The target was the CdiI immunity protein domain-containing protein from Pseudomonas.

Target sequence: MKRKPEYFVLRSLLFLFDIDNTHDDAREKIIVSKDVNDKEELAELFDILMKPEFLSYSEREREWCIETLIYYLEIDDNFDAIFTKITTYFDDDVEDQRQFMQVLLECLARYQHEHLKDDKA

Starting nanobody (VHH), numbered sequentially along the chain: QLQLVESGGGLVQAGGSLRLSCTASGSSKVMGWFRQGPGKEREFVASILAALDITWYVDSVKGRFTISRDNAKNTLYLQMNSLKSEDTAVYYCAANSSHDVSLYEHWGKGTRVTVSS

Predicted structure:
């Protein structure tokens, strides 16, 4: 049964970066060390913090995250409904919210392919 | 049924470049390239989400390979630069009519790439 795309799915993914999350000095130090407006540094941040969390999800949850991102990107959403509701540890404001989400999609899609190949000996 | 036909494979020196093409008989939502080297399992190389031109790559080819698409021609490309001997494989075009980015329903017959050292 296909799950409905919902904003709360995207907010849940981004909660890793929210100041209301459980305090963790190491995580906060990593977040502030990356320029979220540089595509490569943002992807590195996702590899460090998002990848382990995403891979802990069930197959259905991972697919739901990816399909939700695709849905909102395809309807030309600017993600203001998400970014106005979170306060992050990012050192800078996210200047291009669609670019942020496009990099996230590229990363999650890659993690999904790597996970399927993770039966490596 | 969607038909996928690859072309552009051949023999190339290490450090060289090749451009693969895949023509599709119709449209799809996700297209990608896979490869199978001698004695290896088929592995993911790169994919593109057609509507958004969003791409993702296996780490071993990132920065060297570029996937792109001509939506008007239903043609998928793989520009392969800085080729290495470990890139030697049969390259397969694959496509999916849904937004599932990891399952591919349609496959081409492949095109052979040989990189000599």
């Amino acid at each position: 049964m296909k799950r409905k795309p919902e904003y709360f799915v995207l907010r849940s993914l981004l909660f890793l970066f929210d100041i209301d999350n459980t305090h963790d000095d190491a995580r906060e130090k990593i977040i502030v060390s990356k320029d979220v407006n540089d595509k490569e540094e943002l992807a590195e941040l996702f590899d460090i913090l998002m990848k382990p969390e995403f891979l802990s999800y069930s197959e259905r949850e991972r697919e739901w995250c990816i399909e939700t991102l695709i849905y909102y990107l395809e309807i030309d959403d600017n993600f203001d409904a998400i970014f106005t509701k979170i306060t992050t540890y990012f050192d800078d404001d996210v200047e291009d919210q669609r670019q942020f989400m496009q990099v996230l999609l590229e990363c999650l899609a890659r993690y999904q392919h790597e996970h399927l190949k993770d039966d490596k000996a | 049924q969607l038909q996928l036909v690859e072309s552009g494979g051949g023999l190339v020196q290490a450090g060289g470049s090749l451009r693969l093409s895949c023509t599709a008989s119709g449209s799809s939502k996700v297209m990608g390239w896979f490869r199978q080297g001698p004695g290896k399992e088929r592995e993911f190389v790169a994919s593109i989400l057609a509507a958004l031109d969003i791409t993702w790559y296996v780490d071993s080819v990132k920065g060297r390979f570029t996937i792109s698409r001509d939506n008007a021609k239903n043609t998928l490309y793989l520009q392969m630069n800085s080729l290495k001997s470990e890139d030697t494989a049969v390259y397969y075009c694959a496509a999916n009519s849904s937004h599932d980015v990891s399952l591919y329903e349609h496959w081409g017959k492949g095109t052979r790439v040989t990189v000599s050292s």

All structures, and all gains or losses of binding, were computed rather than measured.

The first mutant, A51N with D100N, was predicted to stabilize the complex relative to the starting design. Binder Asp100 had sat near the similarly negative target Glu63, whereas neutral Asn100 formed a hydrogen bond with it. Binder position 51 only grazed target Glu74, before and after. Relief of charge repulsion was the likely benefit, although neither mutation was tested alone. This mutant became the running best.

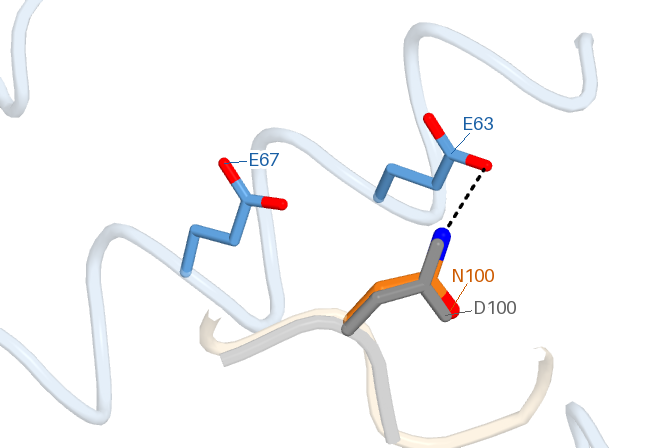
D100N is shown with target Glu63 and Glu67, with the old side chain gray, the new one orange and target residues blue. Only one of the repeated predictions is pictured each time, with dashes for its possible hydrogen bonds; the text follows the consensus of the predictions, so the two can differ.

K29R on the binder sent predicted binding down against the running best. Lys29 had no stable partner, while Arg29 formed a salt bridge with target Glu74. That attractive contact did not explain the loss, but it showed that a new salt bridge need not improve a design. Lys29 stayed.

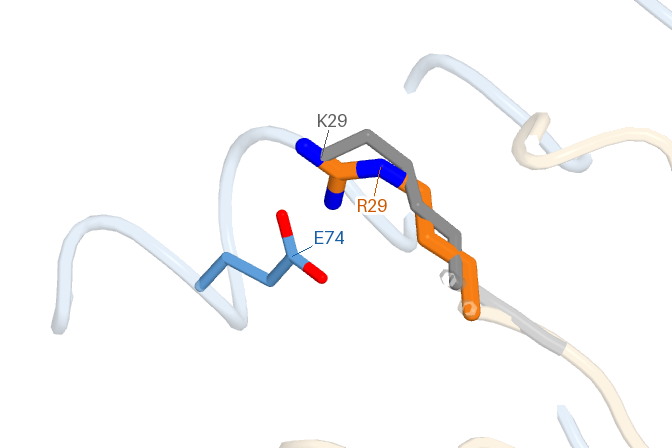
K29R is shown with target Glu74.

With A50V and D53S, the modelled interaction was favoured. Neither binder position held a lasting contact with the target in either form, but neighbouring binder Leu49 now rested against target Leu105. The benefit may have been indirect, through loop shape or the removal of negative charge near an acidic surface. Both mutations were carried forward.

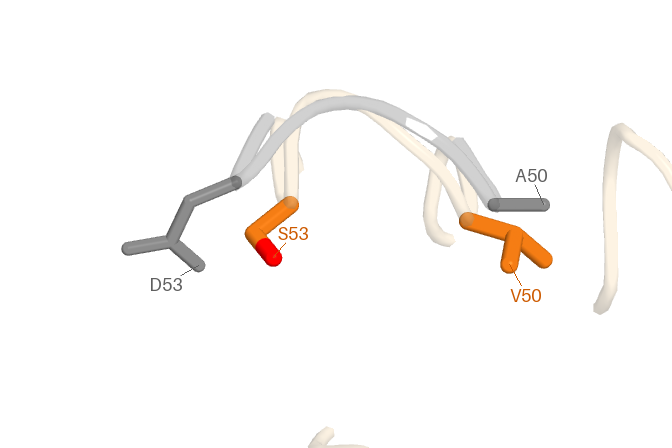
A50V and D53S are shown, with no target residue close enough to draw.

L49Y with Y104N seemed to diminish predicted affinity greatly. Binder Leu49 had lain against the hydrophobic target residues Ile70 and Leu105. The larger, more polar tyrosine kept Ile70 but traded Leu105 for packing and a hydrogen bond with target Glu74. Binder Asn104 lost the contact that the Tyr104 ring had made with target His113, and the hydrogen bonds from binder His99 to target Glu74 and binder Asn100 to target Glu63 disappeared. Either mutation could have been responsible, and both were dropped.

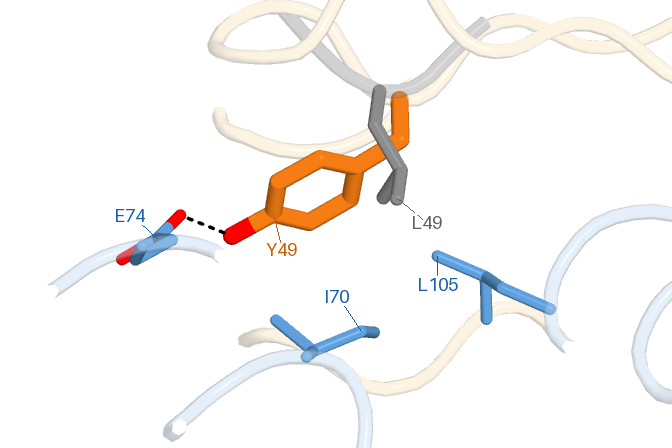
L49Y is shown with target Ile70, Glu74 and Leu105.

Modelling suggested that, upon L52G and V101F, the binder lost much of its affinity. Binder Leu52 had covered target Leu73 and Glu74, while binder Val101 had fitted against target Ile66 and Ala109, with a backbone hydrogen bond to His113. The mutant could not be placed reliably on the target. Glycine may have removed useful packing, or phenylalanine may have been too bulky. Neither was kept.

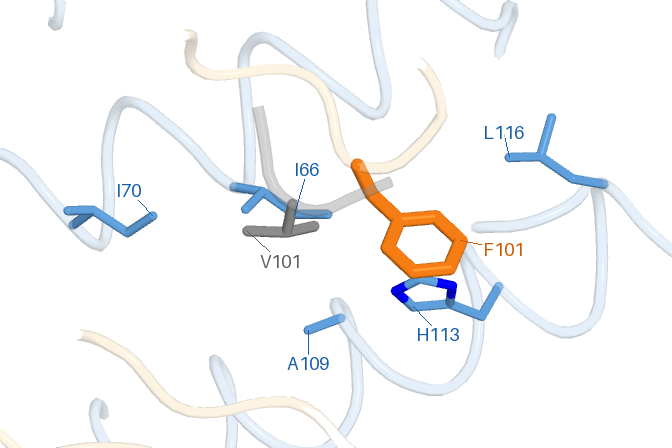
V101F, laid onto the earlier design's pose, is shown with target Ile66, Ile70, Ala109, His113 and Leu116.

K29R combined with S97T stabilized the computed complex. This time binder Arg29 formed its salt bridge with target Glu67, while binder position 97 still had no regular partner. Binder Tyr104 gained a hydrogen bond to target His113, and binder Asn100 settled against target Glu63. Meanwhile, binder Leu49 left target Leu105, and binder His99 left target Ile70 and Glu74. Since K29R alone had fared worse, its value probably depended on context, whether Thr97 or the intervening A50V and D53S. Both new mutations entered the running best.

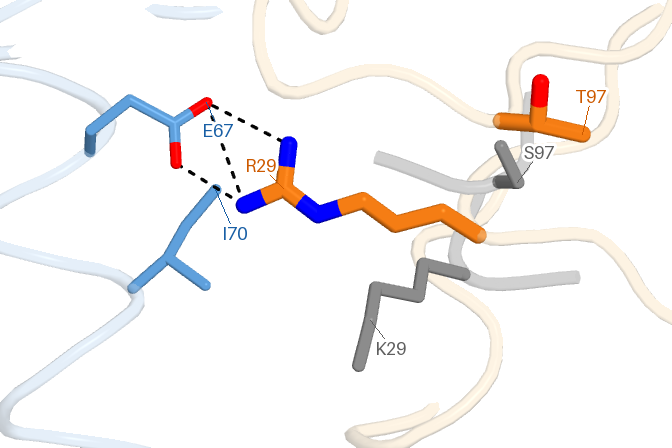
K29R and S97T are shown with target Glu67 and Ile70.

W56E with N100H drove predicted binding far below the running best. Binder Trp56 had stretched along a target helix over Glu106, Ala109, Arg110 and His113, hydrogen bonding to the last, and binder Asn100 had touched target Glu63. No trustworthy arrangement emerged for the mutant. Replacing a broad ring with a negative charge near Glu106 was plausibly costly, though the histidine may have contributed. The pair was discarded.

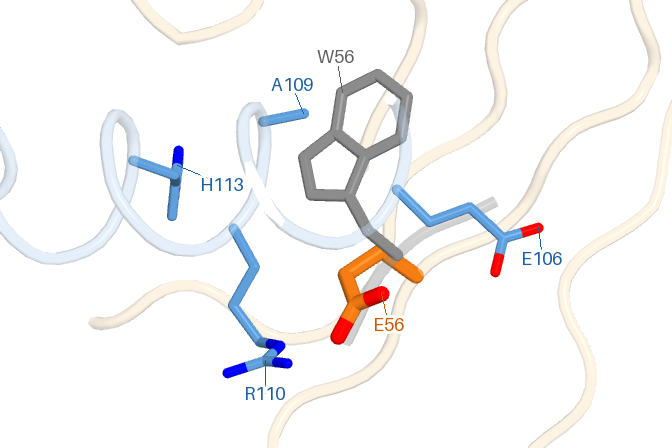
W56E is shown with target Glu106, Ala109, Arg110 and His113.

With W56Y alone, the modelled interaction was strongly disfavoured. Binder Tyr56 still reached target Ala109 and His113, but lost the packing against Glu106 and Arg110 and the hydrogen bond to His113. Target Leu105 also exchanged binder Ile54 for Leu49. An aromatic ring was apparently not enough: the site seemed to need the breadth and hydrogen-bond geometry of indole. Trp56 stayed.

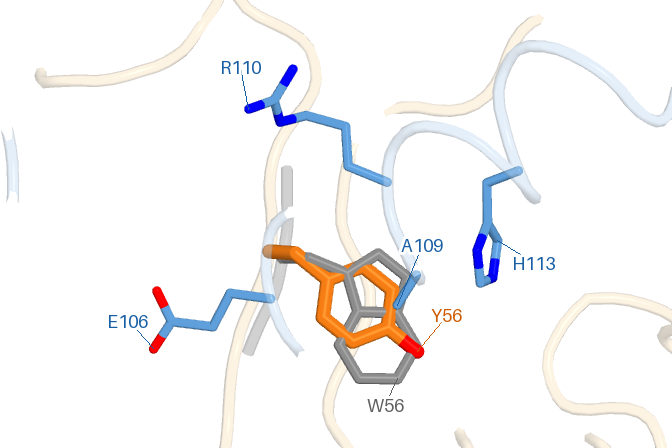
W56Y is shown with target Glu106, Ala109, Arg110 and His113.

V30I appeared to enhance predicted affinity. Neither valine nor isoleucine engaged the target consistently. Elsewhere, binder Ser102 gained a hydrogen bond to target Gln112, and binder Val101 lost its backbone hydrogen bond to target His113. The larger side chain may have adjusted the binding loops from within, though the contacts left the cause open. Ile30 joined the running best.

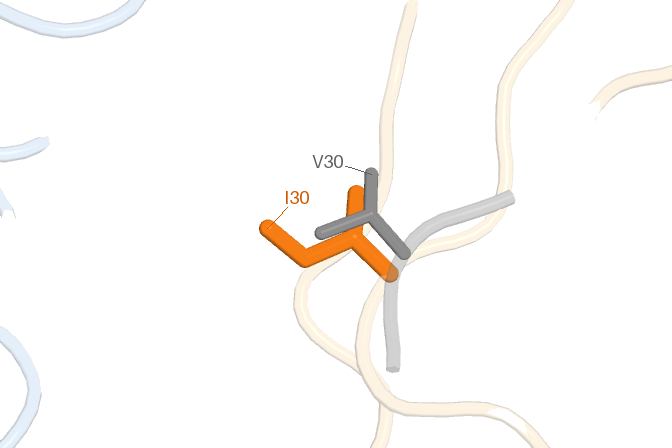
V30I is shown, with no target residue close enough to draw.

Upon S102R, the binder lost affinity in the model. Binder Arg102 gave up serine's hydrogen bond to target Gln112, instead lying against Gln112 and Glu59 and forming a salt bridge with the latter. The new pairing perhaps failed to repay the lost bond and the cost of immobilizing a long, charged side chain. Ser102 was retained.

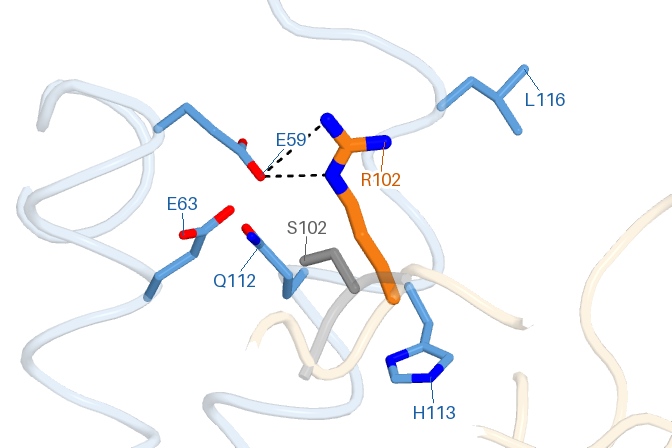
S102R is shown with target Glu59, Glu63, Gln112, His113 and Leu116.

W56Y with S102T was predicted to destabilize the complex severely. Binder Tyr56 again lacked the contact with target Arg110 and the hydrogen bond to His113. Binder Thr102 traded serine's hydrogen bond for packing against target Gln112, His113 and Leu116. Binder Val101 also lost a backbone hydrogen bond to target Glu67, and binder Tyr104 no longer packed against His113. W56Y alone had done great harm, so threonine's share was unclear. Neither was kept.

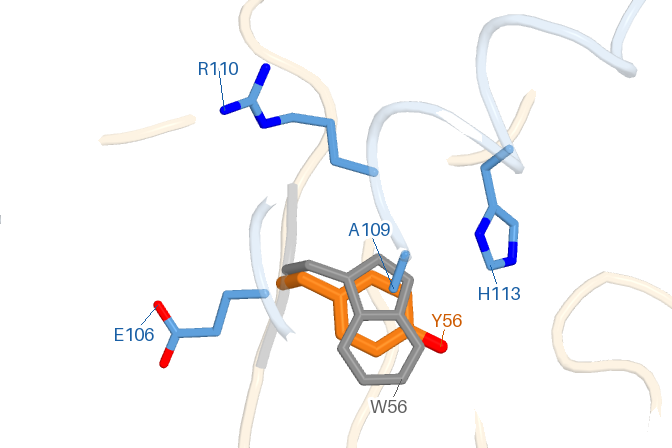
W56Y is shown beside target Glu106, Ala109, Arg110 and His113.

T55K with W56Y left computed binding sharply down. Binder position 55 only brushed target Glu106 in either form, and Tyr56 reached just target Ala109 and His113. A new salt bridge from binder Glu43 to target Lys117 apparently could not compensate for the missing tryptophan. The running best stood.

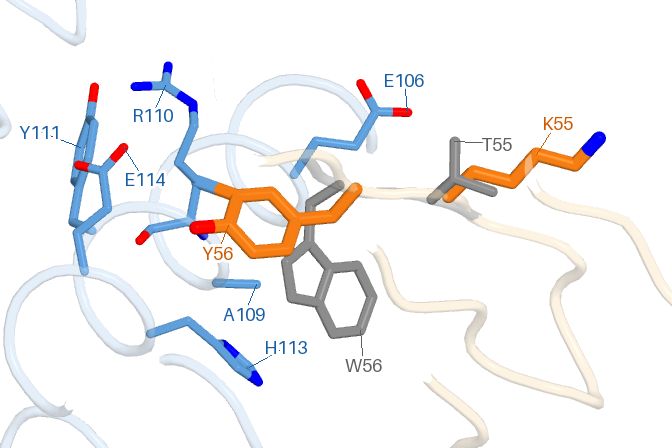
W56Y and T55K are shown with target Glu106, Ala109, Arg110, Tyr111, His113 and Glu114.

With I54V and S102I, the predicted interaction was heavily disfavoured. Binder Val54 kept isoleucine's partners, target Gln102, Leu105 and Glu106. Binder Ile102 leaned on target Gln112, His113 and Leu116 but had no hydroxyl for hydrogen bonding. Binder Val58 and Asp59 lost their hold on target Glu114, and binder Val101 lost its backbone bond to target Glu67. Looser packing at 54 or excess bulk at 102 could have contributed, and both mutations were dropped.

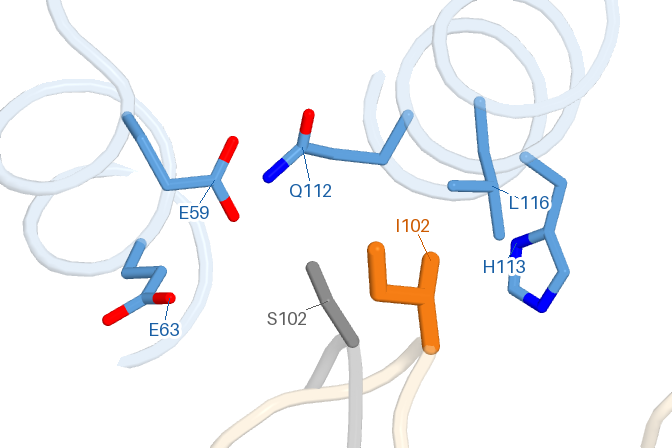
S102I is shown with target Glu59, Glu63, Gln112, His113 and Leu116.

R29K with I54M seemed to diminish computed affinity markedly. Binder Lys29 did not sustain the salt bridge to target Glu67, and although Met54 kept isoleucine's neighbours, the binder shifted. Binder Asn51 and Trp56 picked up contacts, but Trp56 lost its hydrogen bond to target His113, and binder Asp59 its salt bridge to target Arg110. Arginine's reach, isoleucine's branched shape or both may have held the earlier alignment. Neither mutation was adopted.

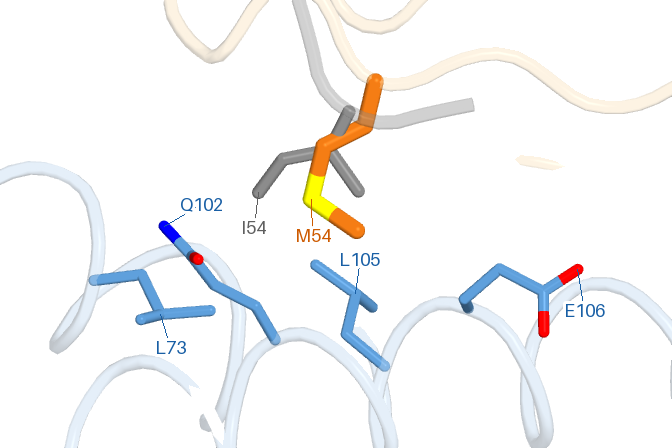
I54M is shown with target Leu73, Gln102, Leu105 and Glu106.

Modelling indicated that, upon R29I and L49I, the binder lost a great deal of affinity. Uncharged binder Ile29 could not pair with target Glu67 and merely skimmed Glu74, while binder Ile49 touched target Leu105 as well as Ile70. The binder moved, regaining His99's contacts with target Ile70 and Glu74 but losing the grip of Val58 and Asp59 around target Arg110 and Glu114. Added hydrophobic contact apparently did not offset these losses, and the pair was rejected.

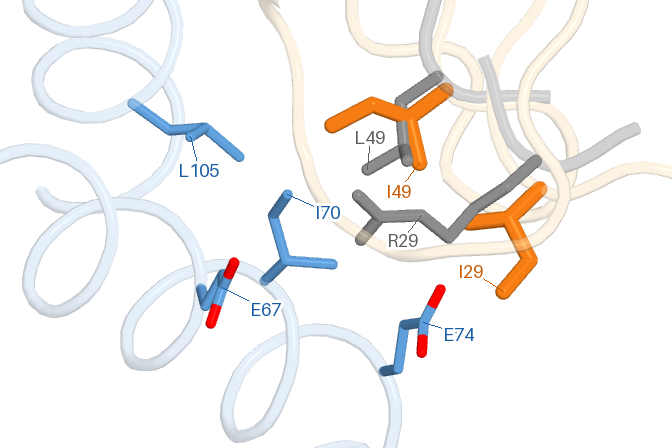
L49I and R29I are shown with target Glu67, Ile70, Glu74 and Leu105.

S47R with S102T greatly destabilized the predicted complex. Binder Ser47 had made only glancing contact with target His113, and binder Ser102 had hydrogen bonded to target Gln112. The mutant had no dependable binding geometry, so crowding by arginine remained a conjecture, inseparable from any effect of threonine. Both were discarded.

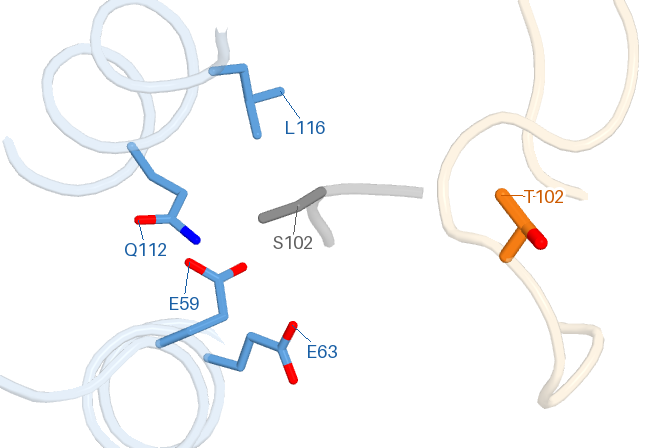
S102T, laid onto the earlier design's pose, is shown with target Glu59, Glu63, Gln112 and Leu116.

The best design of the series carried K29R, V30I, A50V, A51N, D53S, S97T and D100N. It was predicted to bind far better than the start, and its interface was modelled with confidence.

Final sequence: QLQLVESGGGLVQAGGSLRLSCTASGSSRIMGWFRQGPGKEREFVASILVNLSITWYVDSVKGRFTISRDNAKNTLYLQMNSLKSEDTAVYYCAANTSHNVSLYEHWGKGTRVTVSS

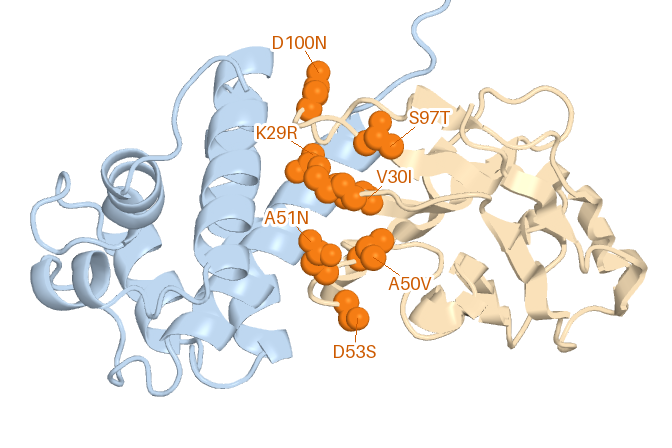
The final complex is shown with the target pale blue, the binder pale orange and side chains that differ from the start as orange spheres.

On this largely helical, glutamate-rich site, the predictions favoured a hydrophobic centre with well-placed polar contacts around it. The clearest preference was for binder Trp56, spanning target Glu106, Ala109, Arg110 and His113, with binder Phe44 and Tyr104 also meeting His113. Aliphatic binder side chains supplied further packing: Leu49 on target Ile70, Leu52 on Leu73 and Glu74, Ile54 around Leu105, Val58 on Glu114 and Val101 on Ile66.

The favoured polar pairs joined binder Arg29 to target Glu67, binder Asp59 to target Arg110 and the small binder Ser102 to target Gln112. Better predictions also came with neutral asparagine at binder position 100 and with changes that made no direct contact, notably Ile30. The predictions argued against shrinking Trp56 or enlarging Ser102 and, less certainly because those mutations came in pairs, against reshaping the aliphatic contacts or removing the Tyr104 ring. An extra salt bridge alone was no assurance of better predicted binding.